Student: An arginine on one loop of the target is ringed by nanobody side chains. The target is a nuclear transport factor 2 family protein from Xanthomonadaceae, with this sequence: MRTALRSLAFAAALLAVPAAMAQTSDRDAVDRIMQTFLAAYPTADGAAVSQVFHKDGVMIGYSPARGSALLQRTGQELAEGFNGTPAANEDKRKRTYEIVDIAENLAAVRVNLDYPGWRGVDYIVLLKTDGQWQMISKTWTGVLTSNTP

The starting nanobody is: QVQLVESGGGLVQAGGSLRLSCAASGNISDFSIVGWYRQTPGSQRELVATIVAYKRYGAGNTNYVDSVKGRFTISGDNAKNTVYLQMSSLKPEDTAVYYCNLLDYGYAFDGPEEYWGQGTQVTVSS

Predicted complex (target, then binder):
Amino acid sequence: MRTALRSLAFAAALLAVPAAMAQTSDRDAVDRIMQTFLAAYPTADGAAVSQVFHKDGVMIGYSPARGSALLQRTGQELAEGFNGTPAANEDKRKRTYEIVDIAENLAAVRVNLDYPGWRGVDYIVLLKTDGQWQMISKTWTGVLTSNTP
Amino acid sequence: QVQLVESGGGLVQAGGSLRLSCAASGNISDFSIVGWYRQTPGSQRELVATIVAYKRYGAGNTNYVDSVKGRFTISGDNAKNTVYLQMSSLKPEDTAVYYCNLLDYGYAFDGPEEYWGQGTQVTVSS
């Protein structure tokens, strides 16, 4: 006569598997893409940009301070702009990012730019297609922060 | 990297004309904004006119401060890498040091680098 006490082993307590496994996919992938993209700037690494930005994606922006035109590049043209020659003041350019939202196969990221004479913002949209995340758009604007001669 | 040299200033009678030139040297991307500013003693620099150079001069927009509209024209010459300010119907209040400014946004549109010339004096006598 033995035995019902062994059914107290409570496999149910072991079924509380943490959600960490579900979390390693989308947020980590978007973070890796953003880190790859931002790491392209110090050397103007166009190959790194091509790896994460869809060639048919769109960069469009507006600088209101002294011009009023909408300015556009494809993802391919953007990657070509990373031509091995970084900006002369690259070592003084600061960039941070924040994932704003991940919703299904869509993500939005804000990038804050703090450069000598410029404070900018990018909003980047990513799509997941066939299990892979990729940047599809970058919309930017900013303000000039210097007016001394 | 980039250097700007203004020329064409001088003394002119009211109602006269001058043409300022801003010659740029160095490696400039295919997207920049060139502006003319002016400054009188004791004042901040005032924007006068801008031209957008996307891929080349002449393909971009121009803008003017209201006080010079119809009298001043900004233009560019891609072969000479030079921007001009044609000033007509000059008034004594146009007397100032005129500065060329260039914002070079880079081929990646990754925010501008700003360059200034040393300025050229324009004096309009009454």

How does it meet that arginine?

Tutor: All structures here are computed, and every effect on binding is a judgment from a model's assessment of the interface, with nothing measured. Numbering runs sequentially along each chain, without an antibody scheme. The arginine is target Arg66, which hydrogen-bonds to binder Tyr37 and Asn101, while the binder's CDR3 loop stretches across the rest of the site.

Student: What does L103W+Y105S do to the binder?

Tutor: In CDR3, Leu103 rests against target Arg66 and Leu144, while Tyr105 hydrogen-bonds to target Ser63 and lies against Trp118 and Trp140. The mutant scores far below the starting design and has no reliable pose. Crowding at 103 or lost aromatic packing at 105 could be responsible.

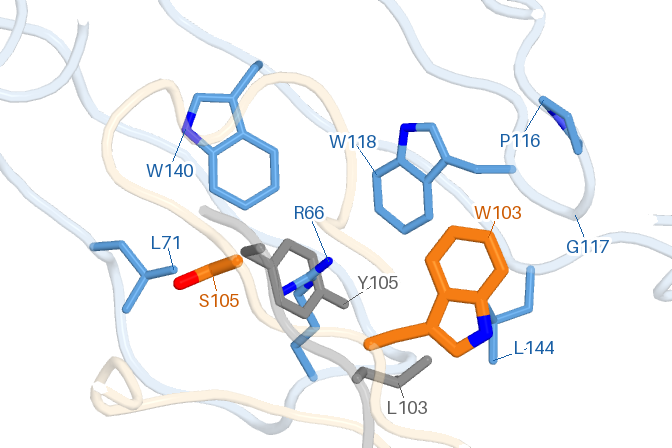
L103W+Y105S, with old side chains gray, new ones orange and target residues blue, including Arg66, Trp118, Trp140 and Leu144. Each close-up shows one of several predicted models, with close polar atoms joined by dashes; only those that persist from model to model count as bonds in the text.

Student: And L103M alone?

Tutor: This replaces the same leucine, between target Arg66 and Leu144, and gives a poorer predicted binder. Methionine keeps the Leu144 contact but loses Arg66, suggesting that branched leucine fills this space better.

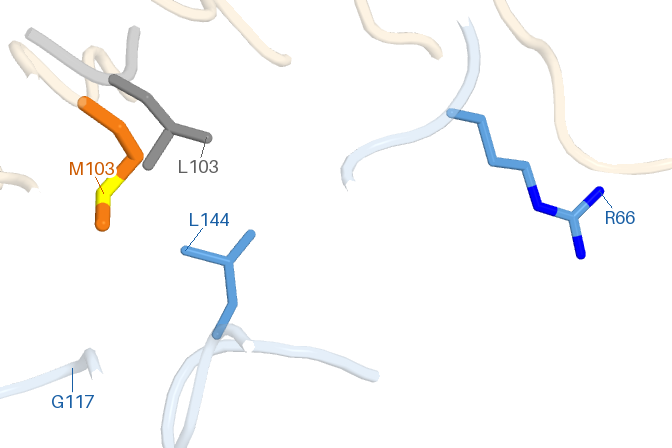
L103M beside target Arg66, Gly117 and Leu144.

Student: What about D30Y+G111T?

Tutor: Asp30 in CDR1 forms a salt bridge with target Arg73, and the backbone of Gly111 in CDR3 hydrogen-bonds to target Arg93. The pair is predicted to be severely damaging. No dependable pose emerges, so lost charge and added bulk both remain possible causes.

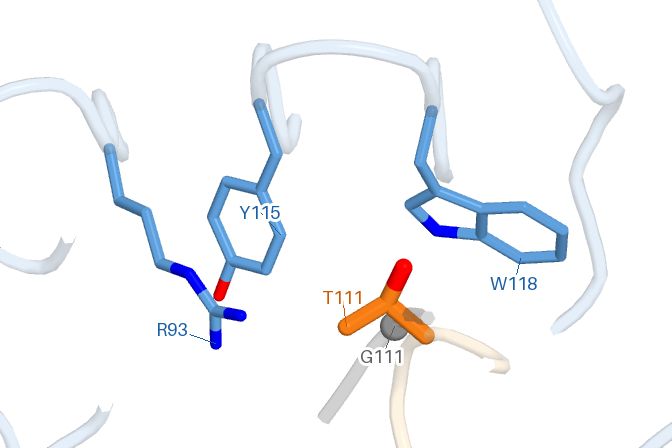
G111T near target Arg93, Tyr115 and Trp118.

Student: How does E114Q fare?

Tutor: Glu114 in CDR3 makes a salt bridge with target Arg66. The mutant scores about level with the parent sequence and is not kept. Glutamine hydrogen-bonds to Arg66 and the backbone of target Ser146, which may offset the lost charge pairing.

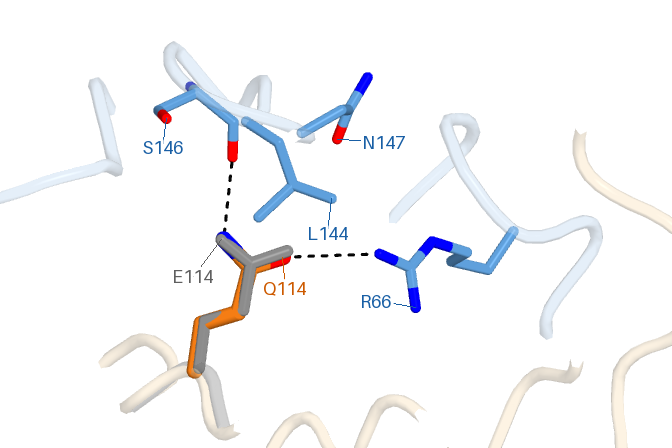
E114Q with target Arg66, Leu144, Ser146 and Asn147.

Student: What happens with Y105W+F109Y?

Tutor: Binder Tyr105 touches target Ser63, Trp118 and Trp140, and Phe109, also in CDR3, sits among target Met59, Leu71, Gln72, Arg73 and Trp140. This is a better predicted binder, and it becomes the parent sequence. Trp105 keeps the same neighbors without the Ser63 hydrogen bond. Tyr109 retains packing with Met59, Leu71 and Arg73 and adds a hydrogen bond to Arg73. The broader ring or the new hydroxyl may help, but neither can be credited alone.

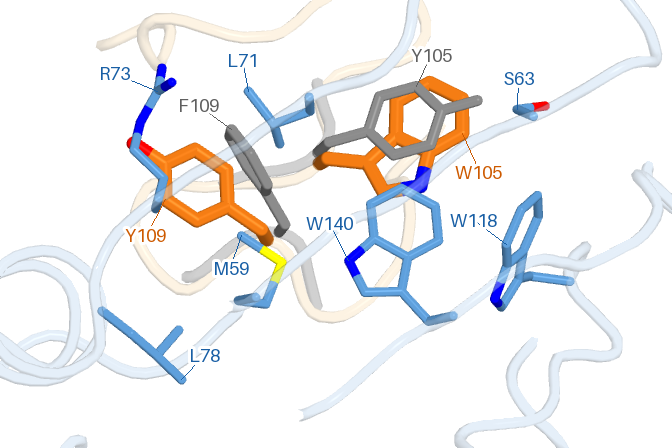
Y105W+F109Y among target Met59, Ser63, Leu71, Arg73, Trp118 and Trp140.

Student: What does D110V do from there?

Tutor: Asp110 in CDR3 forms salt bridges with target Arg93 and Arg95, touches Tyr41 and hydrogen-bonds to Tyr115, though the target's like-charged Glu90 is close. The change is predicted to be very damaging. Valine makes only backbone hydrogen bonds, with Arg93 and Tyr115. The salt bridges probably outweigh any repulsion from Glu90.

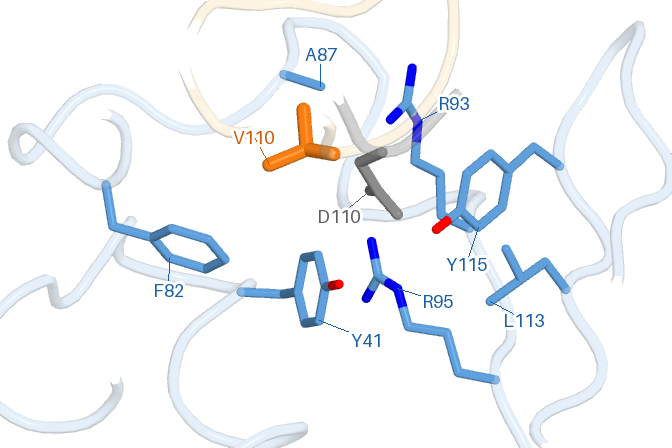
D110V with target Tyr41, Arg93, Arg95 and Tyr115.

Student: And Y54W+D110F?

Tutor: Tyr54 in CDR2 only grazes target Ala69, while binder Asp110 pairs with target Arg93 and Arg95. The mutant is a much poorer predicted binder. Trp54 finds no stable contact, and Phe110 lies against target Tyr41, Phe82, Pro86 and Ala87. That packing seems unable to replace the salt bridges, although Trp54 may contribute to the drop.

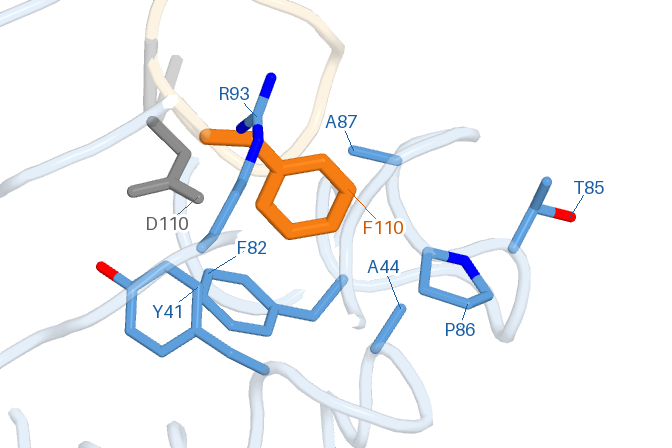
D110F among target Tyr41, Phe82, Pro86, Ala87 and Arg93.

Student: What about W105Y+G111D?

Tutor: Binder Trp105 leans on target Ser63, Trp118 and Trp140, and binder Gly111 bonds through its backbone to target Arg93. This mutant scores far below the parent sequence and cannot be placed with confidence. Since the starting design accommodates Tyr105, suspicion falls on Asp111, which may not fit despite the nearby positive charge.

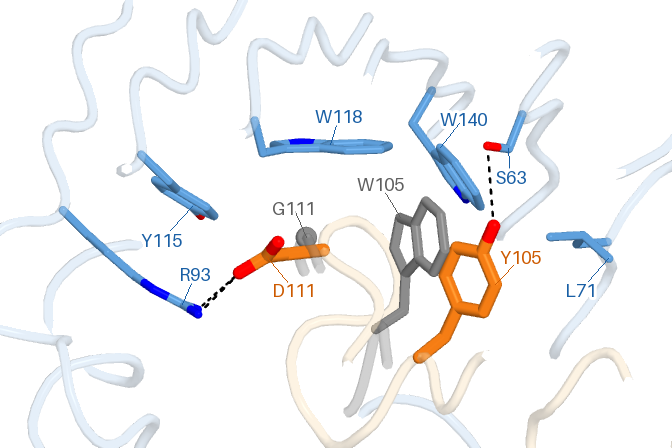
W105Y+G111D near target Ser63, Arg93, Tyr115, Trp118 and Trp140.

Student: How does D110T compare?

Tutor: It replaces the binder aspartate that bridges target Arg93 and Arg95, and it scores below the parent sequence. Threonine touches target Tyr41 and Phe82 and makes a backbone hydrogen bond to Tyr115, but has no salt bridges. Its polarity may explain why it costs less than the similarly shaped valine.

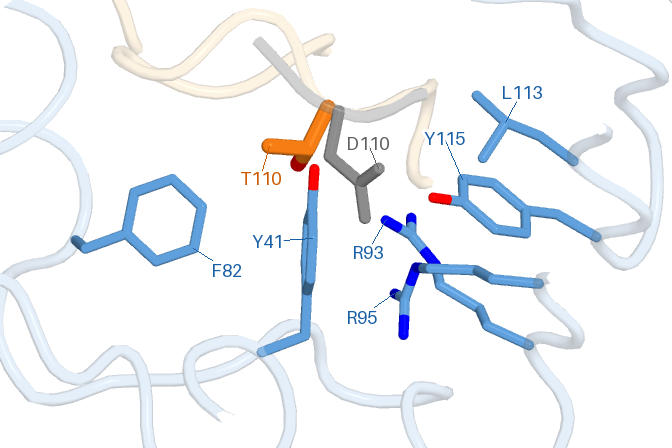
D110T beside target Tyr41, Phe82, Arg93, Arg95 and Tyr115.

Student: What comes of E114Y?

Tutor: In the current parent sequence, binder Glu114 merely brushes target Arg66, Ser146 and Asn147. The change is predicted to be tolerated, with no gain, and is left behind. Tyrosine reaches target Leu144, Thr148 and Pro149 and hydrogen-bonds to the backbone of Gly117. The contacts do not explain why this brings no benefit.

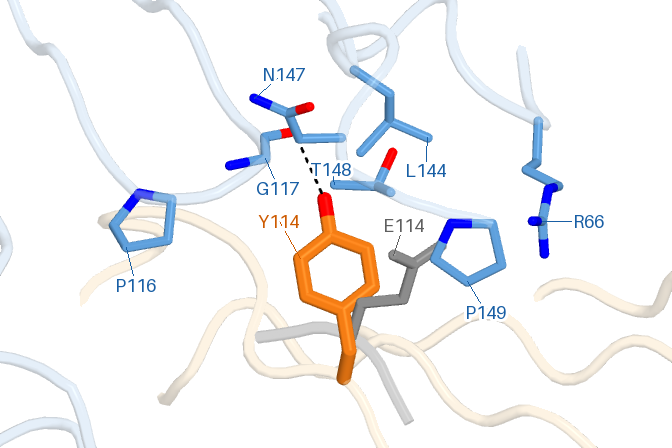
E114Y with target Gly117, Leu144, Thr148 and Pro149.

Student: And Y109M+D110F?

Tutor: Binder Tyr109 contacts target Met59, Leu71 and Arg73, and binder Asp110 holds target Arg93 and Arg95. Together the changes make a far poorer predicted binder. Met109 nestles against target Met59, Leu71 and Trp140 but loses the Arg73 hydrogen bond, while Phe110 again settles by target Tyr41 and Phe82. The missing salt bridges are a likely cause, though this pair cannot isolate them.

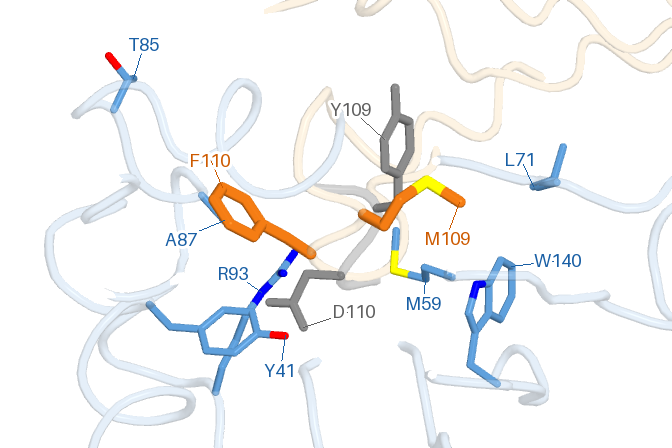
Y109M+D110F among target Tyr41, Met59, Leu71, Arg93 and Trp140.

Student: What does A108T do?

Tutor: Ala108 in CDR3 rests on target Phe82. The change is predicted to be advantageous and joins Y105W+F109Y in the parent sequence. Threonine still touches Phe82, and elsewhere binder Arg56 gains a salt bridge with target Glu77. The larger side chain may fit the ring more snugly or shift the pose a little.

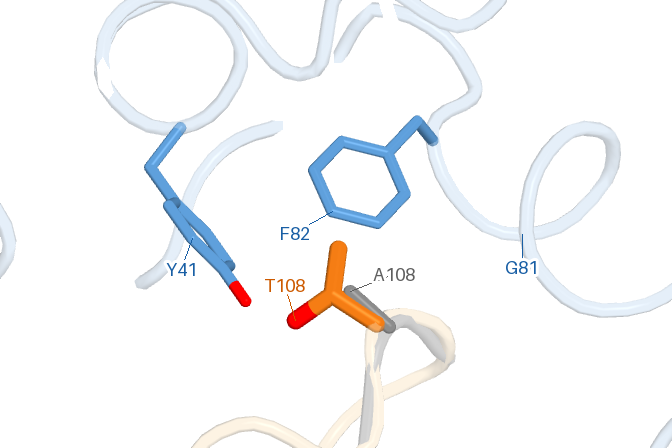
A108T beside target Tyr41, Gly81 and Phe82.

Student: How about G111S?

Tutor: Binder Gly111 offers just its backbone hydrogen bond to target Arg93. The mutant scores far below the new parent sequence. Serine hydrogen-bonds to Arg93 and presses against target Tyr115 and Trp118, but binder Asp110 loses its salt bridge with target Arg95. Even a small side chain here appears to disturb its neighbor, through bulk or restricted backbone angles.

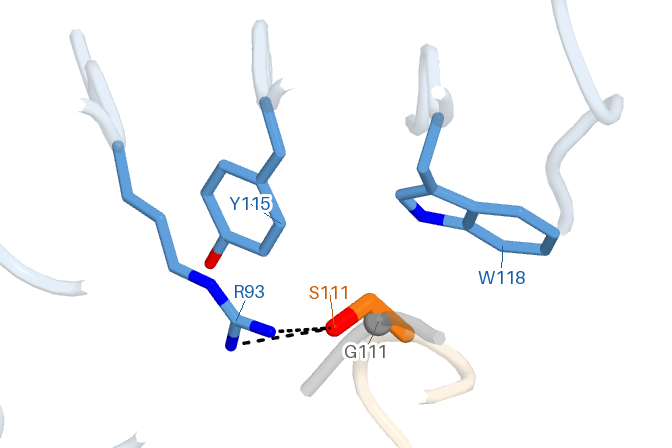
G111S with target Arg93, Tyr115 and Trp118.

Student: What happens with R56L?

Tutor: Arg56 in CDR2 pairs with target Glu77 and hydrogen-bonds to the backbone of Gln72, but also lies against the target's like-charged Arg73. The change is predicted to be neutral and is not adopted. Leucine makes no lasting contact, so losing an attraction and a repulsion together may roughly cancel out.

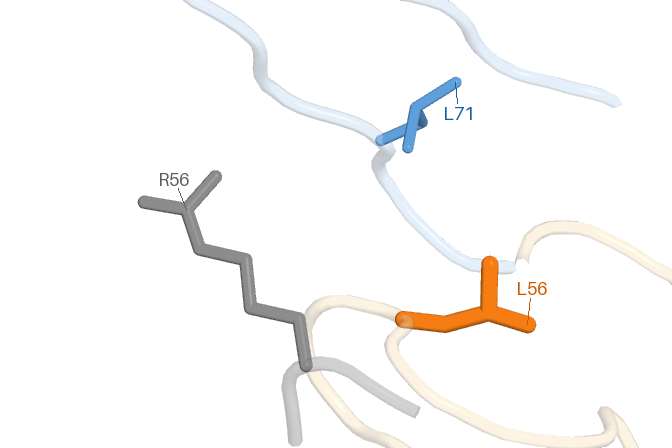
R56L near target Leu71, with the old binder laid onto the new pose.

Student: And Y54I?

Tutor: Binder Tyr54 now lies against target Ala69 and Leu71 and hydrogen-bonds to the Ala69 backbone. The mutant scores about the same as the parent sequence, which stands. Isoleucine hardly reaches Ala69, suggesting that the tyrosine's contacts contribute little.

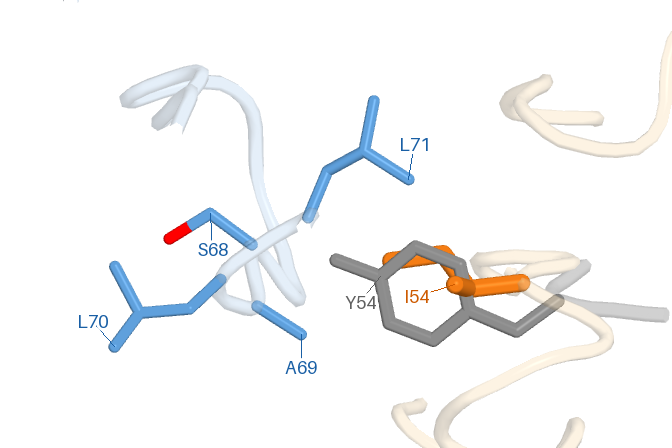
Y54I beside target Ser68, Ala69, Leu70 and Leu71.

Student: What about F31V+G111I?

Tutor: Phe31 in CDR1 sits against target Leu71 and Trp140, and binder Gly111 has its backbone bond to target Arg93. The pair is predicted to be highly damaging, leaving no trustworthy pose. The serine result makes isoleucine at 111 a plausible cause, but removing the Phe31 ring could also matter.

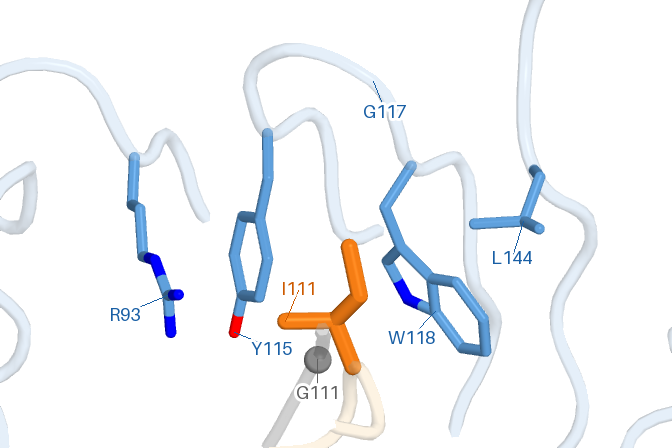
G111I near target Arg93, Tyr115, Trp118 and Leu144.

Student: How does G111S+P112A fare?

Tutor: Binder Gly111 bonds to target Arg93, and its CDR3 neighbor Pro112 rests on target Trp118. This is a much poorer predicted binder. Ala112 still touches Trp118 and Ser111 meets target Tyr115 and Trp118, while binder Asp110 loses its packing with target Tyr41. Removing the rigid proline apparently does not make room for serine.

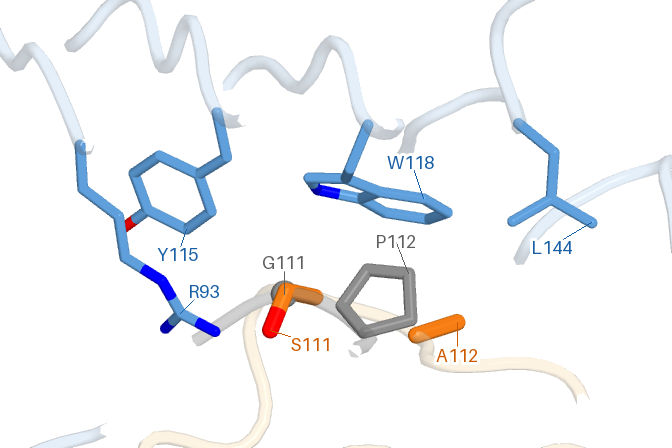
G111S+P112A with target Arg93, Tyr115, Trp118 and Leu144.

Student: And Y54D?

Tutor: This replaces the binder tyrosine lying against target Ala69 and Leu71. It is predicted to be tolerated, without improvement, and is not carried forward. Asp54 forms a salt bridge with target Arg73, and binder Arg56 gains one with target Glu80, while binder Phe31 loses contact with target Trp140. Gains and losses may balance, or position 54 may simply matter little.

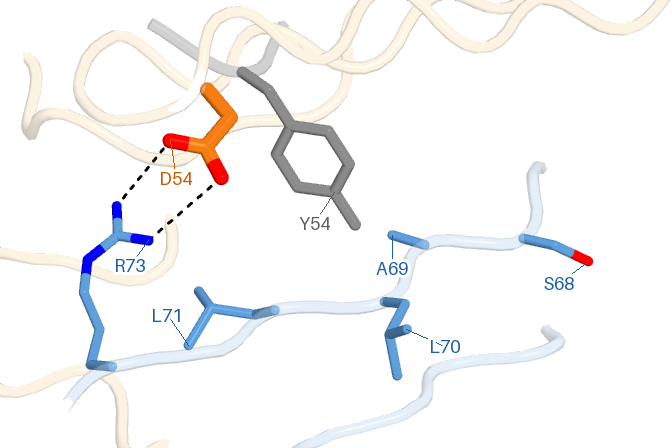
Y54D beside target Ala69, Leu71 and Arg73.

Student: Which design comes out best overall?

Tutor: The one carrying Y105W+A108T+F109Y. It is a better predicted binder than the starting design, with moderate confidence in its modelled interface. Its sequence is: QVQLVESGGGLVQAGGSLRLSCAASGNISDFSIVGWYRQTPGSQRELVATIVAYKRYGAGNTNYVDSVKGRFTISGDNAKNTVYLQMSSLKPEDTAVYYCNLLDWGYTYDGPEEYWGQGTQVTVSS

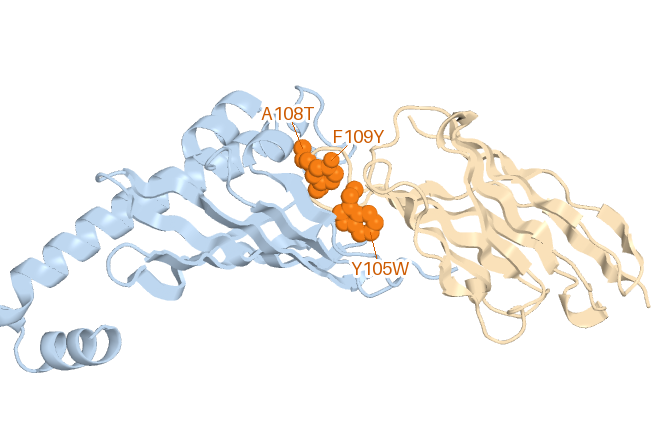
The whole final complex, with the target pale blue, the binder pale orange and the side chains of Y105W+A108T+F109Y as orange spheres.

Student: So what does this target want from a binder?

Tutor: The predictions favor an interface carried by CDR3. They call most clearly for aspartate at binder position 110, facing target Arg93 and Arg95, followed by glycine at 111. They also prefer leucine at 103 against target Arg66 and Leu144, and threonine at 108 on target Phe82. Binder Trp105 and Tyr109 are favored as a pair, the first against the target's tryptophans and the second combining hydrophobic packing with a hydrogen bond to target Arg73.

Binder positions 54, 56 and 114 accept quite different side chains, but extra contacts there bring no predicted gain. The predictions argue against trading the charge at 110 for hydrophobic packing, and against adding a side chain at 111, even one as small as serine's.